The target, an Hpt domain-containing protein from Marivita sp.: MAVAAPEYIDPSSLAELRAVLDAEVLLGLMSKFIQDTETGLDTVEQGTSSDMEMAEILHKIAGSAAALGVVRFRQELIAAENALRNGQNTQANELIEGLRSTWNETKNRLNAAL

The starting binder, a 122-residue nanobody: QVQLQESGGGLVQAGGSLRLSCAASGTTFNIILMGWYRQAPGKERELVASILAGTSLLYADSVKGRFTISRDNAKNTVYLQMNSLKPEDTAVYYCAVVRRLSANSTRLLKYWGQGTQVTVSS

The site lay mostly on the target's helices. The binder's CDR3 loop ran past target Ser13, Glu16, Leu17 and Val20, while leucines from CDR1, CDR2 and the framework covered a hydrophobic stretch around target Val25 and Leu29. CDR2 also reached target Asp36 and the helix carrying Lys60, Ser64, Ala67 and Leu68. Residues are numbered sequentially along each chain, not by an antibody scheme. All structures and effects on binding were computed, not measured. Each round edited the best design so far, called the baseline.

In round 1, Thr55Leu in CDR2 left predicted binding essentially unchanged. Threonine and leucine both rested against target Lys60, so the larger, greasier side chain found no new partner. The starting design remained the baseline.

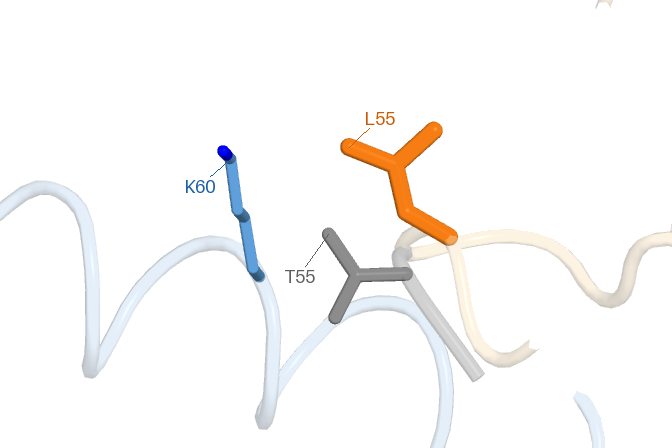
Thr55Leu beside target Lys60, with the old side chain in gray, the new one in orange and the target in blue. The close-ups each come from a single predicted structure, whose polar contacts are dashed; only those that persist from model to model count as bonds in the text.

Round 2, Leu108Gln in CDR3, was predicted to weaken binding sharply and was dropped. Leucine had lain against target Glu16, Leu17 and Val20, with a backbone hydrogen bond to Glu16. Glutamine kept that bond and added one to the backbone of Leu17, but lost Val20. A long polar side chain was probably a poor match for this largely nonpolar spot, even with the extra bond.

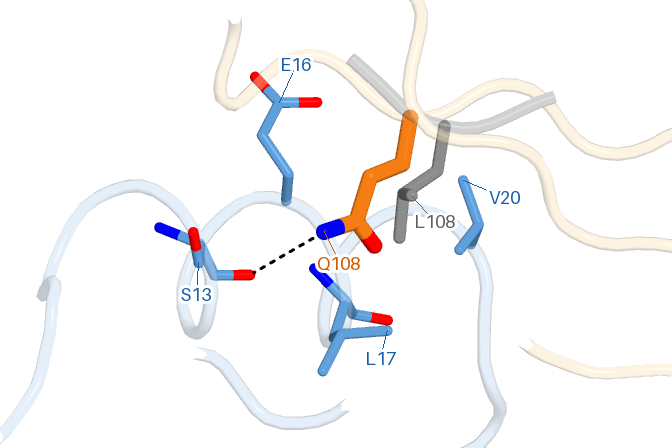
Leu108Gln with target Ser13, Glu16, Leu17 and Val20.

Leu58Lys/Leu108Lys, in round 3, was predicted to be severely damaging and was discarded. In the baseline, CDR2's Leu58 covered target Gly28 and Leu29. The edited binder could not be placed reliably, leaving no new contacts to interpret. Burying charge at two hydrophobic contacts was a plausible cause, though neither lysine was tested alone.

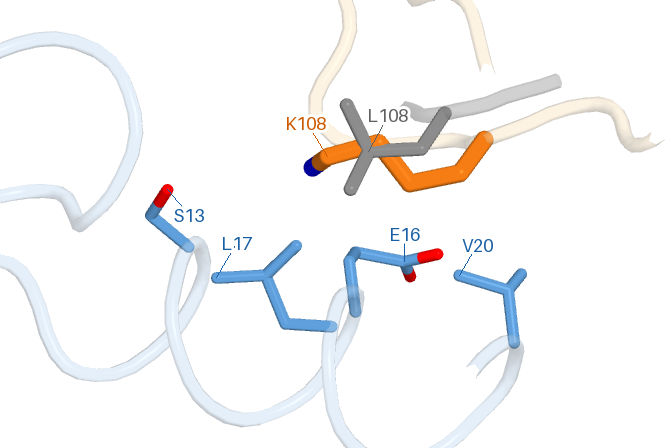
Leu108Lys with target Ser13, Glu16, Leu17 and Val20.

Round 4 brought Ser50Ala/Leu108Ala, which was predicted to strengthen binding and became the baseline. Binder Ala108 gave up target Leu17 but kept Glu16, Val20 and the backbone hydrogen bond. Position 50 in CDR2 only grazed target Leu29, before and after. Elsewhere, binder Arg100 gained contact with target Ser13 and a hydrogen bond to the backbone of Ala67. Smaller side chains may have let the loops settle better, but the credit belongs to the pair.

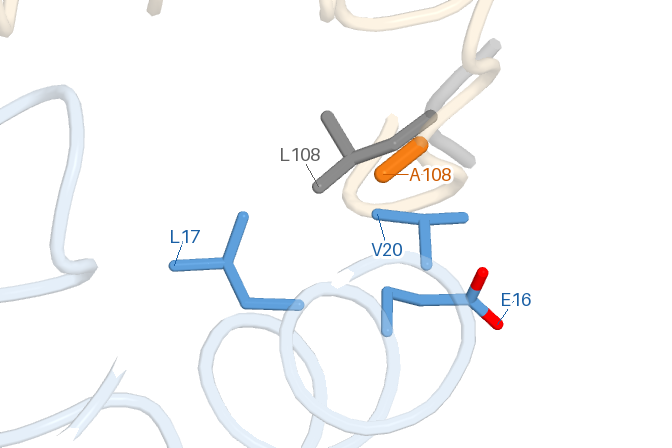
Leu108Ala with target Glu16, Leu17 and Val20.

With Ala53His/Thr106Arg in round 5, predicted binding was reduced, and the baseline stood. His53 in CDR2 preserved the backbone hydrogen bonds to target Ser64 and reached Gly63. Arg106 in CDR3 stayed against target Ser12 and Ser13 and added a salt bridge to Asp10. These contacts looked favorable and did not explain the loss.

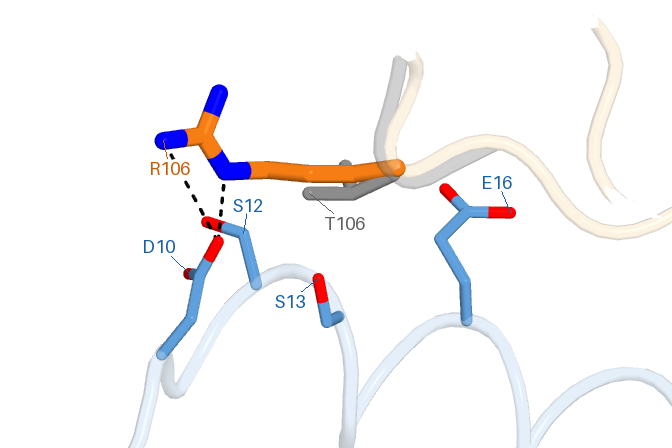
Thr106Arg with target Asp10, Ser12, Ser13 and Glu16.

Ser56Asp, the CDR2 edit of round 6, was predicted to stabilize the complex and was carried forward. Serine had hydrogen-bonded to target Asp36 and Ser64. Aspartate kept the Ser64 bond but put its negative charge beside Asp36, normally a liability. Meanwhile, backbone bonding to target Ser64 passed from binder Ala53 to Gly54. The nearby positive charge of target Lys32 may have offset the repulsion, but the contacts gave no clear reason for the gain.

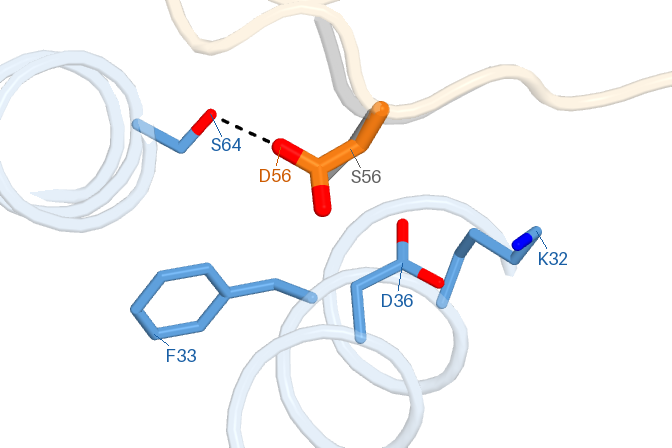
Ser56Asp with target Lys32, Phe33, Asp36 and Ser64.

Round 7, Ile32Gln/Gly54Glu/Asp56Ser, was predicted to impair binding and was set aside. Gln32 in CDR1 touched target Ala67, as isoleucine had. However, binder positions 54 and 56 both lost their hydrogen bonds to target Ser64, and binder Leu52 slipped off that residue too. A looser hold on Ser64 may have outweighed the new contacts formed elsewhere.

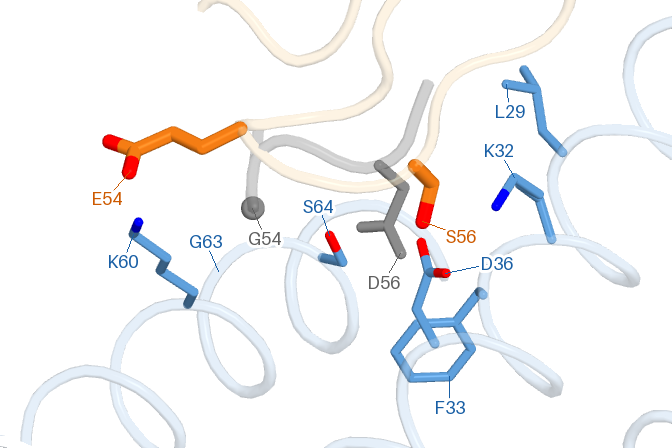
Asp56Ser and Gly54Glu with target residues including Lys32, Asp36, Lys60 and Ser64.

In round 8, Val98Pro was predicted to destabilize the complex greatly and was not kept. This CDR3 valine had sat against target Val20. Proline touched both Val20 and Glu16, but the nanobody docked differently. Because proline restricts the backbone and removes an amide hydrogen, it may have distorted the base of the loop.

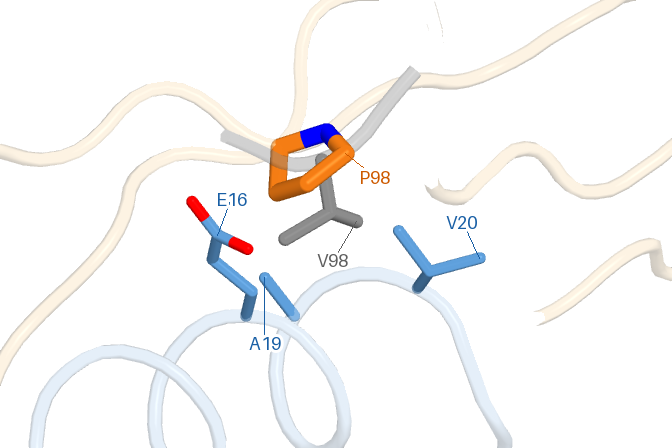
Val98Pro with target Glu16, Ala19 and Val20, the old binder overlaid on the new pose.

Gly54Val/Arg107Gly/Ala108Thr, in round 9, was predicted to be tolerated, with no clear gain to displace the baseline. Binder Thr108 stayed against target Glu16 and Val20. Glu16 accepted hydrogen bonds from that threonine and the Gly107 backbone, and formed a salt bridge with binder Arg100. Against this, binder position 54 lost its bond to target Ser64, and binder Val98 left target Val20. The gains and losses may have cancelled.

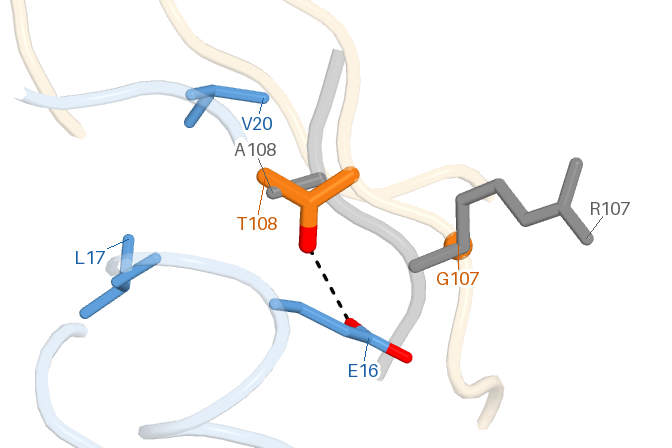
Ala108Thr and Arg107Gly with target Glu16, Leu17 and Val20.

Round 10 combined Ala53Leu/Asp56Asn/Leu57Phe in CDR2 and was predicted to weaken binding, so the baseline held. Binder Leu53 leaned on target Gly63 and took over the backbone bonding to Ser64 from binder Gly54. Asn56 kept its own bond to Ser64 and met target Phe33, while Phe57, like the leucine before it, only brushed target Lys32. Losing the charge at 56 may have mattered, but this round did not isolate it.

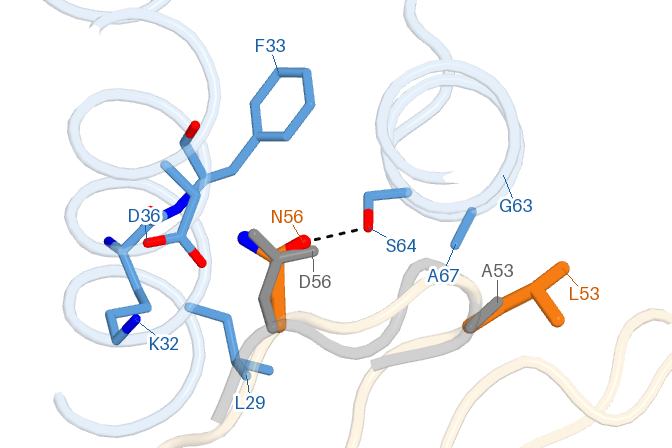
Asp56Asn and Ala53Leu with target residues including Phe33, Asp36, Gly63 and Ser64.

After Leu52Lys/Thr55Asp in round 11, predicted binding was drastically reduced, and both edits were dropped. Binder Leu52 had nestled against target Ser64, Ala67 and Leu68, whereas Thr55 made only glancing contact in this baseline. No dependable arrangement of the edited complex emerged. A charge on that mostly nonpolar patch was a likely problem, although the aspartate may have contributed.

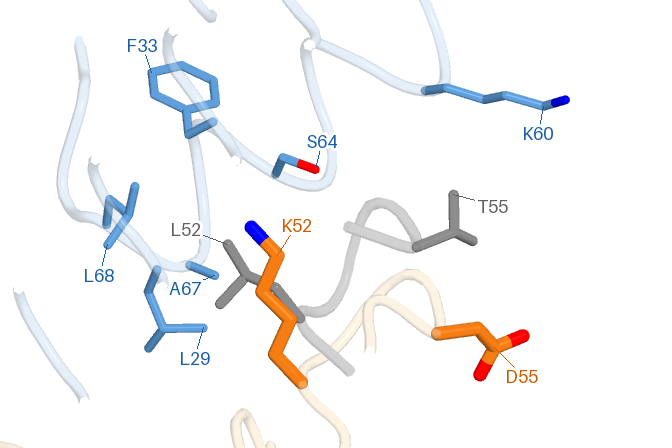
Leu52Lys and Thr55Asp with target residues including Lys60, Ser64, Ala67 and Leu68.

Round 12, Leu33Val in CDR1, was predicted to be advantageous and entered the baseline. Both side chains contacted target Leu29, and no other contact changed. The shorter, branched valine may have fitted more comfortably, but the contacts did not show why.

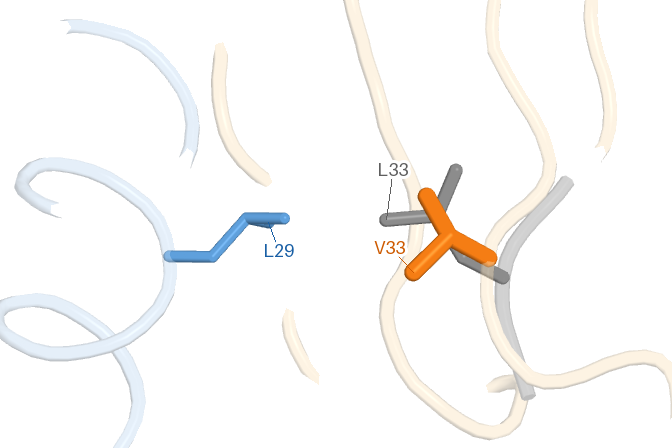
Leu33Val beside target Leu29.

Leu57Arg, in round 13, left predicted binding about the same and was not adopted. Leucine had skimmed target Lys32, and arginine skimmed Lys32 and Asp36 without forming a salt bridge. Some neighboring hydrophobic contacts shifted. This CDR2 position seemed peripheral enough to accept very different chemistry.

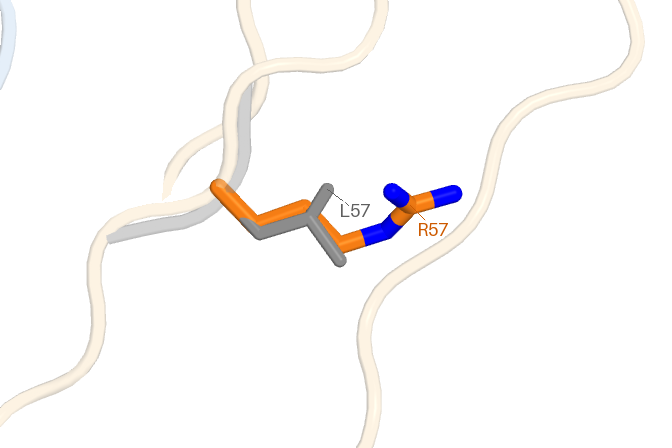
Leu57Arg, with no target residue near enough to be drawn.

In round 14, Asp56Phe was predicted to impair binding severely, so aspartate stayed. The ring removed the like-charge pairing and pressed against target Phe33, Asp36, Ile61 and Ser64, but it could not keep the hydrogen bond to Ser64. Covering polar groups with a bulky ring probably cost more than the added packing returned.

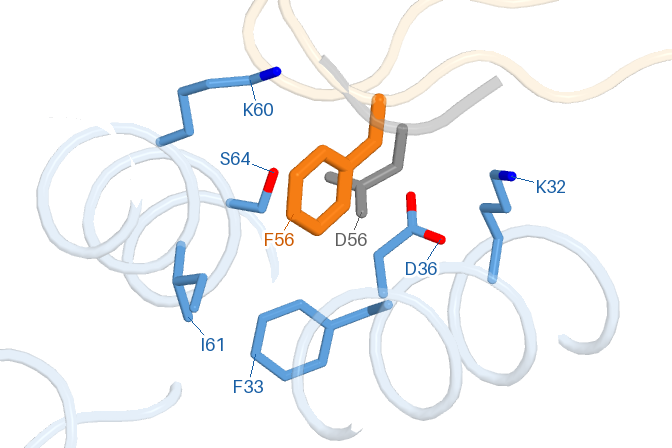
Asp56Phe with target Lys32, Phe33, Asp36, Lys60, Ile61 and Ser64.

Gly54Glu/Thr55Leu/Thr106Gly, in round 15, was predicted to improve binding and became the baseline. Binder Leu55 gave up threonine's hydrogen bond to target Ser64 but spread from Lys60 onto Asp36 and Ile61. Glu54 only just reached target Lys60, and Gly106 shed the contacts with target Ser12 and Ser13. Binder Asp56 also settled against target Lys32 and Phe33, and binder Leu58 against target Val25. Closer CDR2 packing may explain the gain, but Thr55Leu alone had been neutral on the starting design, so no single edit can claim it.

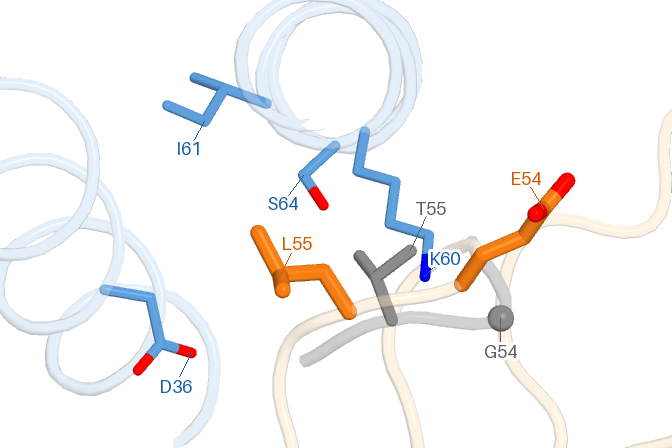
Thr55Leu and Gly54Glu with target Asp36, Lys60, Ile61 and Ser64.

Round 16, Asp56Ser on its own, was predicted to be damaging and was not retained. Serine stayed against target Lys32 and hydrogen-bonded to Asp36, but lost the Phe33 contact and the bond to Ser64. A new backbone bond from binder Leu52 to Ser64 apparently did not compensate. As in round 6, the prediction preferred aspartate despite its negative neighbor.

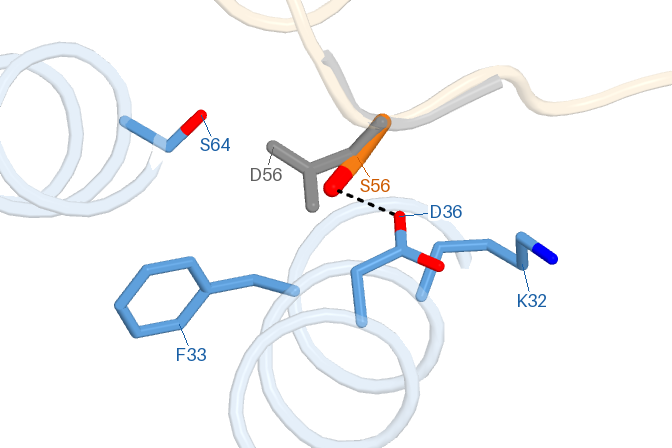
Asp56Ser with target Lys32, Phe33, Asp36 and Ser64.

The best design was the one from round 15, carrying Leu33Val/Ser50Ala/Gly54Glu/Thr55Leu/Ser56Asp/Thr106Gly/Leu108Ala. Its predicted binding was far better than that of the starting nanobody, and its interface was modelled with confidence.

Its sequence: QVQLQESGGGLVQAGGSLRLSCAASGTTFNIIVMGWYRQAPGKERELVAAILAELDLLYADSVKGRFTISRDNAKNTVYLQMNSLKPEDTAVYYCAVVRRLSANSGRALKYWGQGTQVTVSS

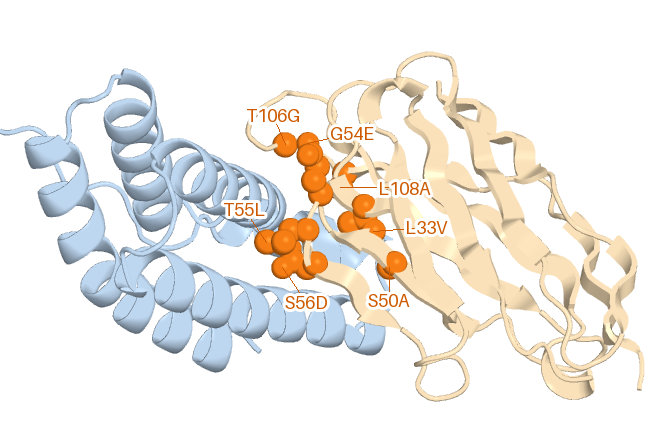
The final complex, with the target in pale blue, the binder in pale orange and side chains that differ from the start as orange spheres.

For this target, the predictions favored a hydrophobic core of contacts edged by hydrogen bonds. Binder Ile32 and Leu52 covered the area around target Ala67, while binder Val33, Leu47 and Leu58 covered target Val25 and Leu29, with valine preferred over leucine at 33. Binder position 56 did best as aspartate, bonded to target Ser64, and leucine at 55 suited the final combination. In CDR3, Val98 and Ala108 met target Val20, and a compact side chain at 108 sat well alongside the backbone bond to target Glu16.

The predictions disfavored a long polar side chain at binder position 108, proline at 98, and phenylalanine or, less strongly, serine at 56. They also disfavored the combinations that put lysine in place of binder Leu52 or Leu58. Extra contacts alone were a poor guide, since a new salt bridge, hydrogen bond or aromatic contact could each accompany weaker predicted binding.